Biochemist: A tyrosine sits at the start of a helix in the site on this target, a PadR-like transcriptional regulator from Clostridium. We begin with a 67-residue minibinder against it.

The target sequence is MSIKDFIPMSETAYYILLSLTEERHGYAVMQYVSKLTNERINLGPGTLYGTLSKLEKTDLVMITKQENKRKYYKITEQGEEVLEAEIQRIEELYTNGREVFSNGRK

The starting binder is SEAERLDEEAFILAMEVLDEKGMDKDGPIVVYIERLQAEAKRSPERAKRYREVIAILEEILRQPNNQ

Folding the sequences together gives this model.
């Protein structure tokens, strides 16, 4: 699959993938995303598990170890390429939105 | 905190069960959920933990995988 087949990402998949730029187990991902978004996004177990499974099956994240019955995940090189492409897409959206509709007020 | 550990342990157990039993709605996961339901009735001291695990498993089984 090419990088463009993964873009655009859902907001949920984006934050889960972003959180896995460092090695984390699934429960820690839920905590990290909630903290990063100031509790705007509170992942449920179903969304988390389904998203982690899909990211793993498509090789965007990998299981790095299993310790104390916890599976640890981390972004793969392909996942990093997808994340970078999505960040660039968001930057274009932001830049065009600011220029056309809501430029910062002076 | 102790409350945070209890939730985390239920989540971890649910993940272990899914890893062992799979996500087939007609497969061994359903039998396992039925066993937990029965055990929760017989073991009041473990009932809360088992109900939390069951709730997590059922939520996961209801959702299709993300795109």

Structural biologist: That is the target's Tyr27. The binder's first helix runs past it, Pro45 and Tyr49, with Lys69, Arg70 and Lys71 alongside. All structures and binding outcomes here are predictions, with no measurements behind them. Each trial mutates the reference, the best binder so far.

Biochemist: Do valine in place of Asp19 and glutamine in place of Ile60 make a better or a worse binder?

Structural biologist: A worse one, by prediction. Asp19 forms a salt bridge with the target's Lys71, and Ile60 rests against its Pro45, Gly46 and Tyr49. Losing a charge pair or a nonpolar contact could each hurt, but the variant has no reliable pose to examine.

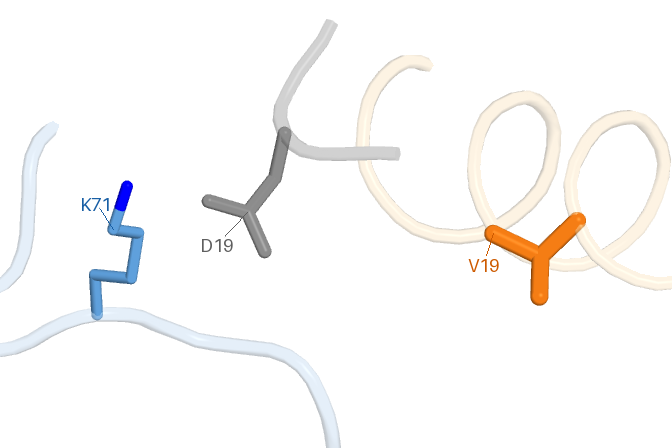
Valine in place of Asp19, laid onto the earlier pose near the target's Lys71, with the old side chain gray, the new orange and target residues blue. In every panel, a dashed line is a polar contact in that particular model; the discussion ignores those that don't recur across predictions.

Biochemist: True or false: glutamate in place of Asp7, with leucine in place of Ile12, favors binding.

Structural biologist: False; predicted binding is about the same, so the reference stays. Asp7 only grazes the target's Tyr27, while Ile12 lies against its Lys69 and Arg70. Both mutations preserve the chemistry, though the new pose is too uncertain to interpret.

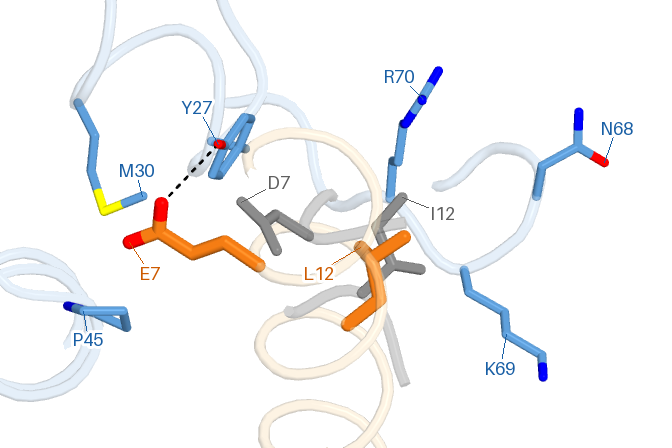
Leucine in place of Ile12 and glutamate in place of Asp7, with the target's Tyr27, Lys69 and Arg70.

Biochemist: Where does a variant land with glutamate in place of Ile12, methionine in place of Leu18 and valine in place of Ala47?

Structural biologist: Far above the reference in predicted binding, and it becomes the new reference. Where isoleucine simply leaned on Lys69 and Arg70, Glu12 pairs with the target's Arg70 and hydrogen-bonds to its His25 and the backbone of Gly26 and Tyr27. A carboxylate suits backbone amides exposed at the start of a helix. Met18 extends leucine's contact with the target's Tyr49 to Pro45 and Gly46, while binder position 47 still makes no lasting contact. The pose shifts too, letting the binder's Asp7 hydrogen-bond to Tyr27, so no single mutation can take the credit.

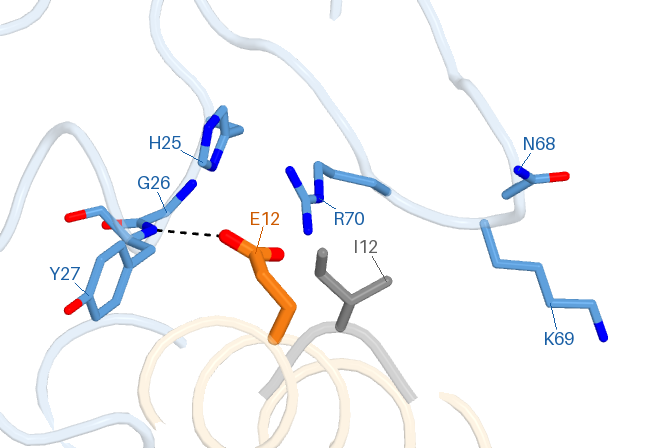
Glutamate in place of Ile12, with the target's His25, Gly26, Tyr27 and Arg70.

Biochemist: Is affinity lost or gained with methionine in place of Phe11, methionine in place of Lys25 and aspartate in place of Glu34?

Structural biologist: Much predicted affinity is lost. Phe11 fills a largely nonpolar patch formed by the target's Gly26, Tyr27, Met30, Gly44, Pro45 and Leu48. Glu34 hydrogen-bonds to the target's Gly46 backbone, which Lys25 only brushes. No dependable pose emerges, but the missing ring and shorter acid are plausible causes.

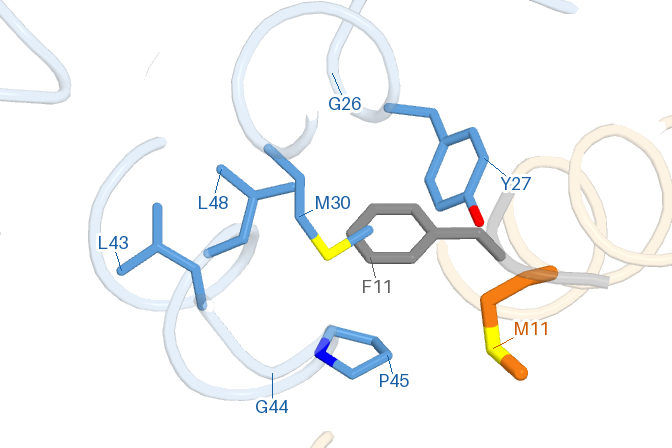
Methionine in place of Phe11, with the target's Tyr27, Met30, Pro45 and Leu48.

Biochemist: Do phenylalanine in place of Asp7 and glutamine in place of Val30 weaken or strengthen the association?

Structural biologist: They are predicted to weaken it greatly, leaving the pose unresolved. Phenylalanine cannot make Asp7's hydrogen bond to the target's Tyr27. The binder's Val30 hardly reaches the target's Gly46, so contacts say little about that mutation.

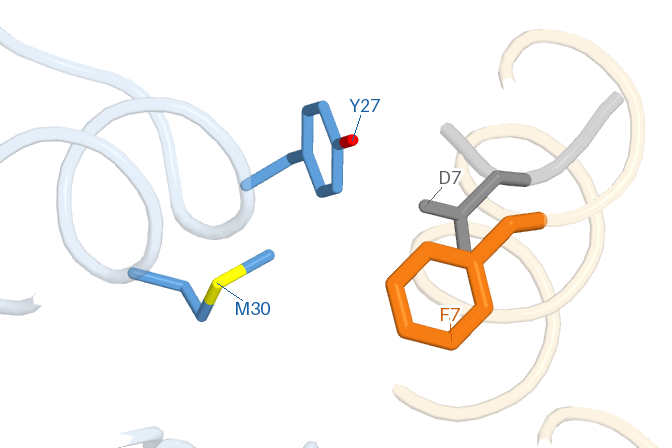
Phenylalanine in place of Asp7, with the target's Tyr27 and Met30.

Biochemist: Is the binder better or worse with aspartate in place of Glu12 and histidine in place of Met18?

Structural biologist: Worse, as modelled. Asp12 keeps the salt bridge to the target's Arg70 but loses the hydrogen bonds to His25, Gly26 and Tyr27, suggesting that reach matters as well as charge. His18 also gives up methionine's contact with the target's Pro45.

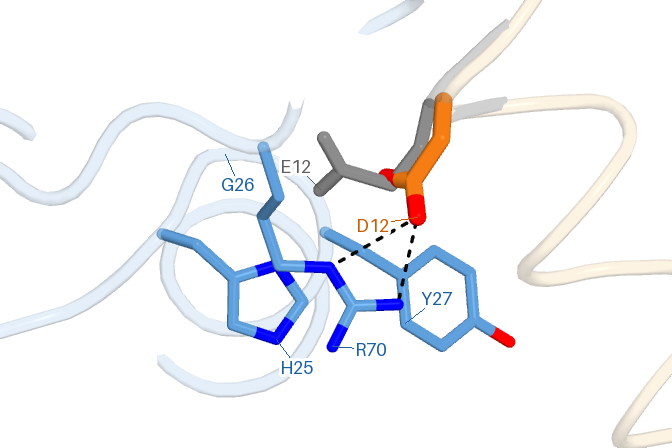
Aspartate in place of Glu12, with the target's His25, Gly26, Tyr27 and Arg70.

Biochemist: True or false: aspartate in place of Glu9, with methionine in place of Gln37, favors binding.

Structural biologist: True, by prediction, and this becomes the reference. Before and after, position 9 has no stable contact and position 37 just skims the target's Pro45, so neither explains the gain directly. Elsewhere, the binder's Met18 and Met23 gain backbone hydrogen bonds with the target's Tyr49, perhaps through subtly better seating.

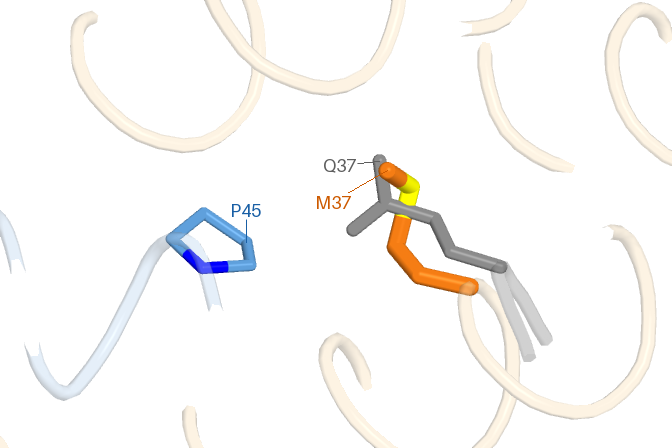
Methionine in place of Gln37, with the target's Pro45.

Biochemist: Where do threonine in place of Glu8, proline in place of Glu16 and lysine in place of Met18 land?

Structural biologist: Far below the reference in predicted binding, with no trustworthy pose. Glu8 and Glu16 pair with the target's Arg70 and Lys69, and both charges go. Proline may also disrupt the first helix, while lysine brings charge to where methionine covers the target's Pro45, Gly46 and Tyr49.

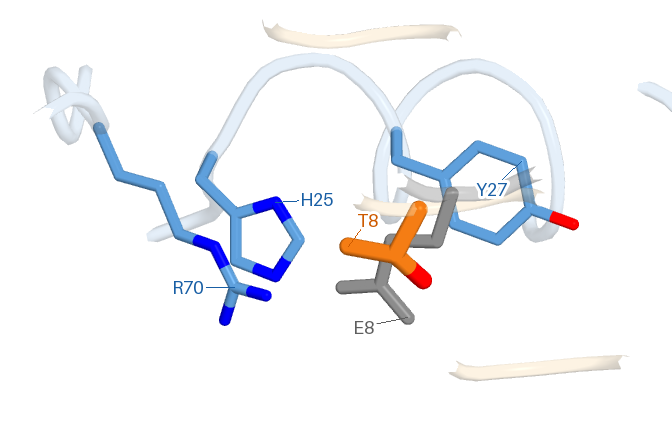
Threonine in place of Glu8, with the target's His25, Tyr27 and Arg70.

Biochemist: Do arginine in place of Ala14 and phenylalanine in place of Met37 lose or gain affinity?

Structural biologist: They lose predicted affinity. Arg14 touches the target's Pro45 as alanine does, and Phe37 drops methionine's faint contact there. Some contacts appear elsewhere, but the backbone hydrogen bonds from the binder's Met18 and Met23 to Tyr49 vanish. The added bulk may disturb the seating.

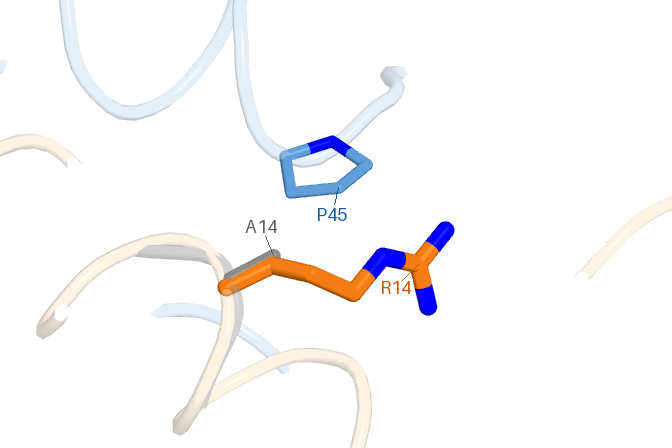
Arginine in place of Ala14, with the target's Pro45.

Biochemist: Do tryptophan in place of Met18 and leucine in place of Lys25 weaken or strengthen the association?

Structural biologist: They weaken it, in the prediction. Trp18 still meets the target's Gly46 and Tyr49 but loses Pro45 and the backbone hydrogen bond to Tyr49. Leu25 lets go of the target's Gly50. Like histidine, tryptophan misses Pro45, so a flexible chain may fit here better than a ring.

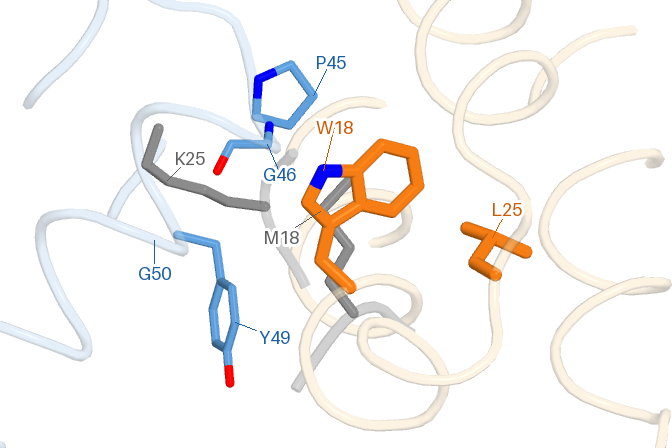
Tryptophan in place of Met18 and leucine in place of Lys25, with the target's Pro45, Gly46, Tyr49 and Gly50.

Biochemist: Do lysine in place of Glu8, methionine in place of Phe11 and glutamate in place of Asp19 give a better or a worse binder?

Structural biologist: A far worse one, as computed. Lys8 turns a salt bridge with the target's Arg70 into a likely repulsion. Glu19 touches the target's Lys71 without aspartate's salt bridge, and the binder's Asp7 and Glu12 each lose a hydrogen bond to Tyr27. Met11 reaches the same residues as phenylalanine, so its share is unclear.

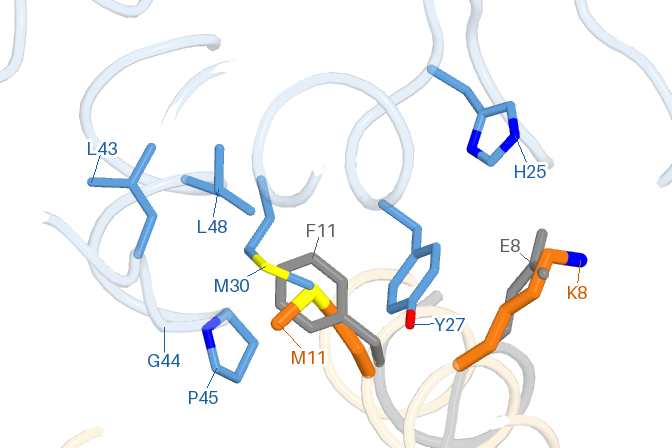
Methionine in place of Phe11 and lysine in place of Glu8, with the target's Tyr27, Met30, Pro45 and Leu48.

Biochemist: True or false: tyrosine in place of Glu8, isoleucine in place of Phe11 and asparagine in place of Met23 favor binding.

Structural biologist: False; they are predicted to disfavor it strongly, and no clear pose results. Tyrosine cannot form Glu8's salt bridge to the target's Arg70, and branched isoleucine may cover the nonpolar patch poorly. Met23 bonds to the target's Tyr49 through its backbone, so that mutation is harder to read.

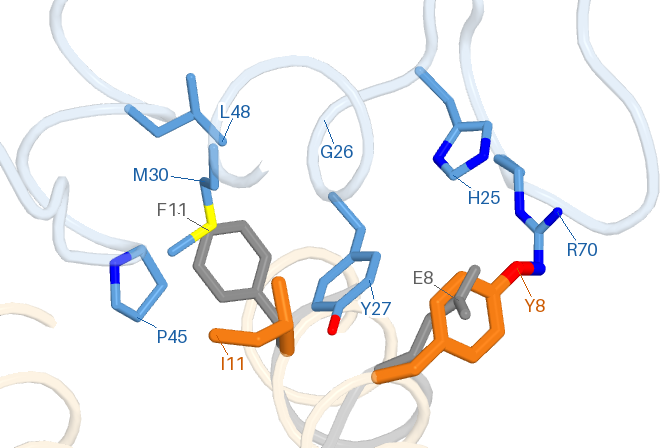
Isoleucine in place of Phe11 and tyrosine in place of Glu8, with the target's Tyr27, Met30, Leu48 and Arg70.

Biochemist: Where does threonine in place of Phe11, with phenylalanine in place of Met15, land?

Structural biologist: Far below the reference, by prediction. Thr11 keeps the target's Tyr27 and Met30 but no longer reaches Gly44, Pro45 or Leu48. Phe15 retains methionine's contacts with the target's Gly26, Pro45, Leu48 and Tyr49. The underfilled patch is the likelier cause, though not isolated.

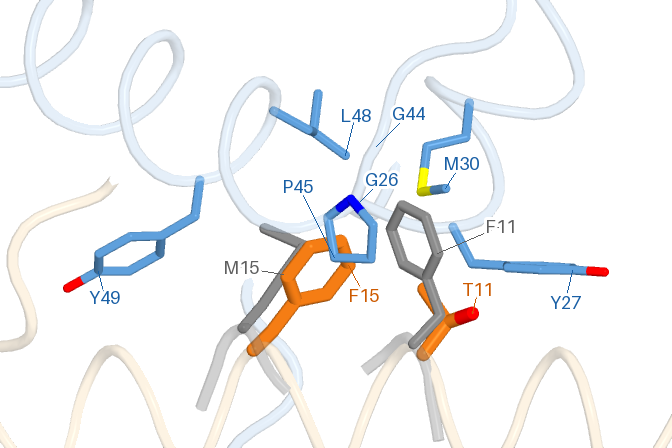
Phenylalanine in place of Met15 and threonine in place of Phe11, with the target's Tyr27, Pro45, Leu48 and Tyr49.

Biochemist: Is affinity lost or gained with arginine in place of Phe11 and lysine in place of Glu34?

Structural biologist: Predicted affinity falls sharply, and the pose is uncertain. Arginine would put a charge into the nonpolar patch. Glu34 hydrogen-bonds to the backbone of the target's Gly46 and Thr47, at the start of another helix, where lysine cannot substitute as an acceptor.

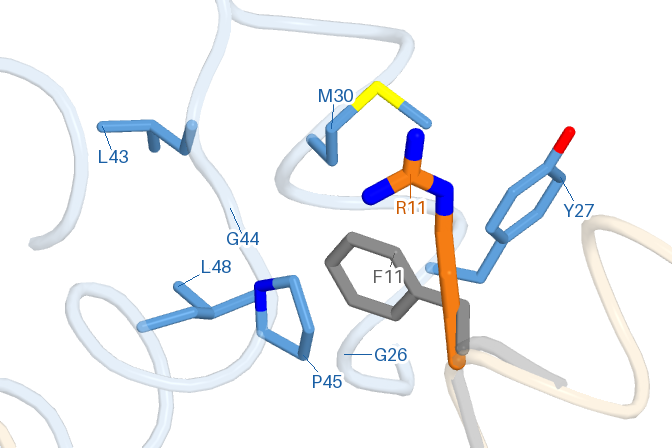
Arginine in place of Phe11, laid onto the earlier pose near the target's Tyr27, Met30, Pro45 and Leu48.

Biochemist: Do arginine in place of Glu12, proline in place of Ala14 and arginine in place of Glu16 weaken or strengthen the association?

Structural biologist: They weaken it greatly, as modelled. Arg12 loses glutamate's hydrogen bonds and brings positive charge near the target's Arg70, while Arg16 abandons the salt bridge to its Lys69. Pro14 still touches the target's Pro45 but may strain the binder's helix.

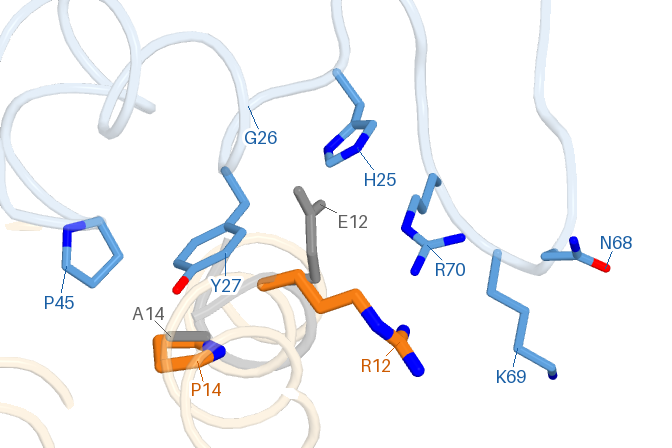
Arginine in place of Glu12 and proline in place of Ala14, with the target's His25, Tyr27, Pro45 and Arg70.

Biochemist: Is the binder better or worse with methionine in place of Phe11, phenylalanine in place of Glu12 and leucine in place of Asp19?

Structural biologist: Neither; predicted binding is comparable, and the reference stays. The pose, however, is different. Met11 leaves the interface, and Phe12 trades glutamate's hydrogen bonds for the patch formed by the target's Tyr27, Met30, Gly44, Pro45 and Leu48. Leu19 keeps the target's Tyr49 but loses Lys71. The patch apparently accepts a ring from either position.

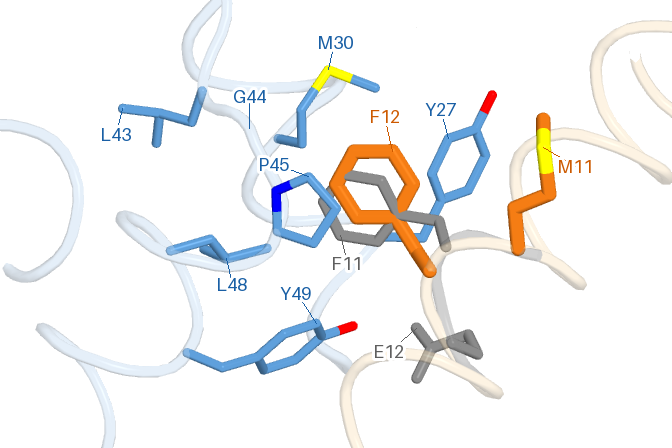
Phenylalanine in place of Glu12 and methionine in place of Phe11, with the target's Tyr27, Met30, Pro45 and Leu48.

Biochemist: True or false: glutamate in place of Asp7, with alanine in place of Glu16, favors binding.

Structural biologist: True, by prediction, and it becomes the reference. Glu7 preserves the hydrogen bond to the target's Tyr27. Ala16 gives up the salt bridge to its Lys69, which therefore seems dispensable, while the binder's Glu12 regains one with Arg70. Alanine may also steady the helix. Glu7 came with no gain in the earlier pairing, so credit remains uncertain.

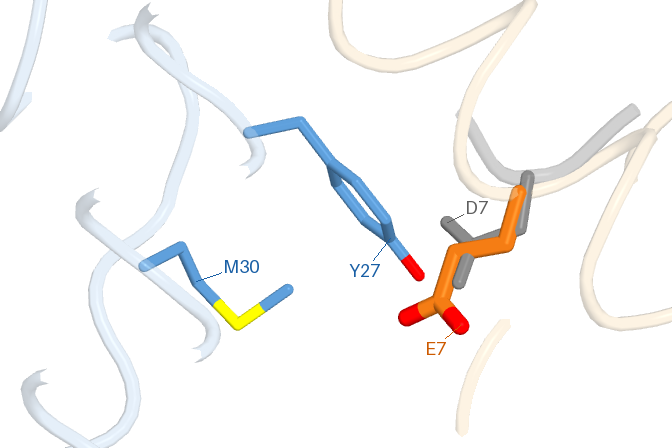
Glutamate in place of Asp7, with the target's Tyr27 and Met30.

Biochemist: Which design is best overall?

Structural biologist: This one, with a confidently modelled interface and far better predicted binding than the start. It carries forward Glu7, Asp9, Glu12, Ala16, Met18, Met37 and Val47.

Its sequence is SEAERLEEDAFELAMAVMDEKGMDKDGPIVVYIERLMAEAKRSPERVKRYREVIAILEEILRQPNNQ

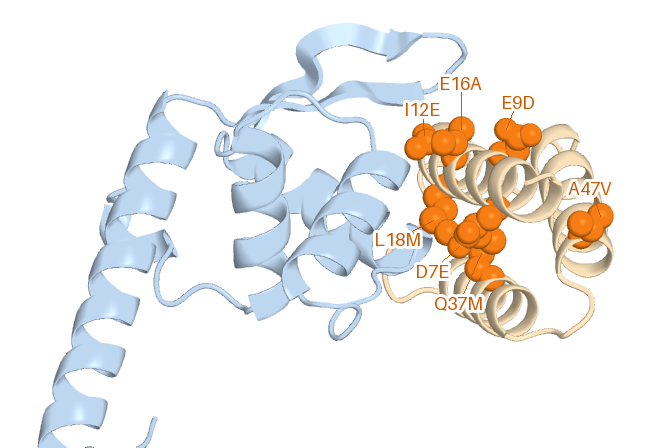
The final complex, with the target pale blue, the binder pale orange and side chains that differ from the start as orange spheres.

Biochemist: What does this target want from a binder?

Structural biologist: The predictions favor a nonpolar center edged with acids, although mutations always came in groups, so individual preferences are inferences. At the center, the binder's Phe11 covers the patch between the target's Tyr27 and Leu48, Met15 and Met18 continue across Pro45 toward Tyr49, and Ala14 stays small.

Around it, the binder's Glu12 and Glu34 reach the backbone where two target helices begin. An acid at binder position 7 hydrogen-bonds to Tyr27, and Glu8, Asp19 and Glu20 pair with the target's Arg70, Lys71 and Lys69, respectively.

The predictions argue against positive charge facing Arg70, shorter acids at binder positions 12 and 34, rings at 18, proline within the first helix, and removing the ring at 11 unless another takes over its patch.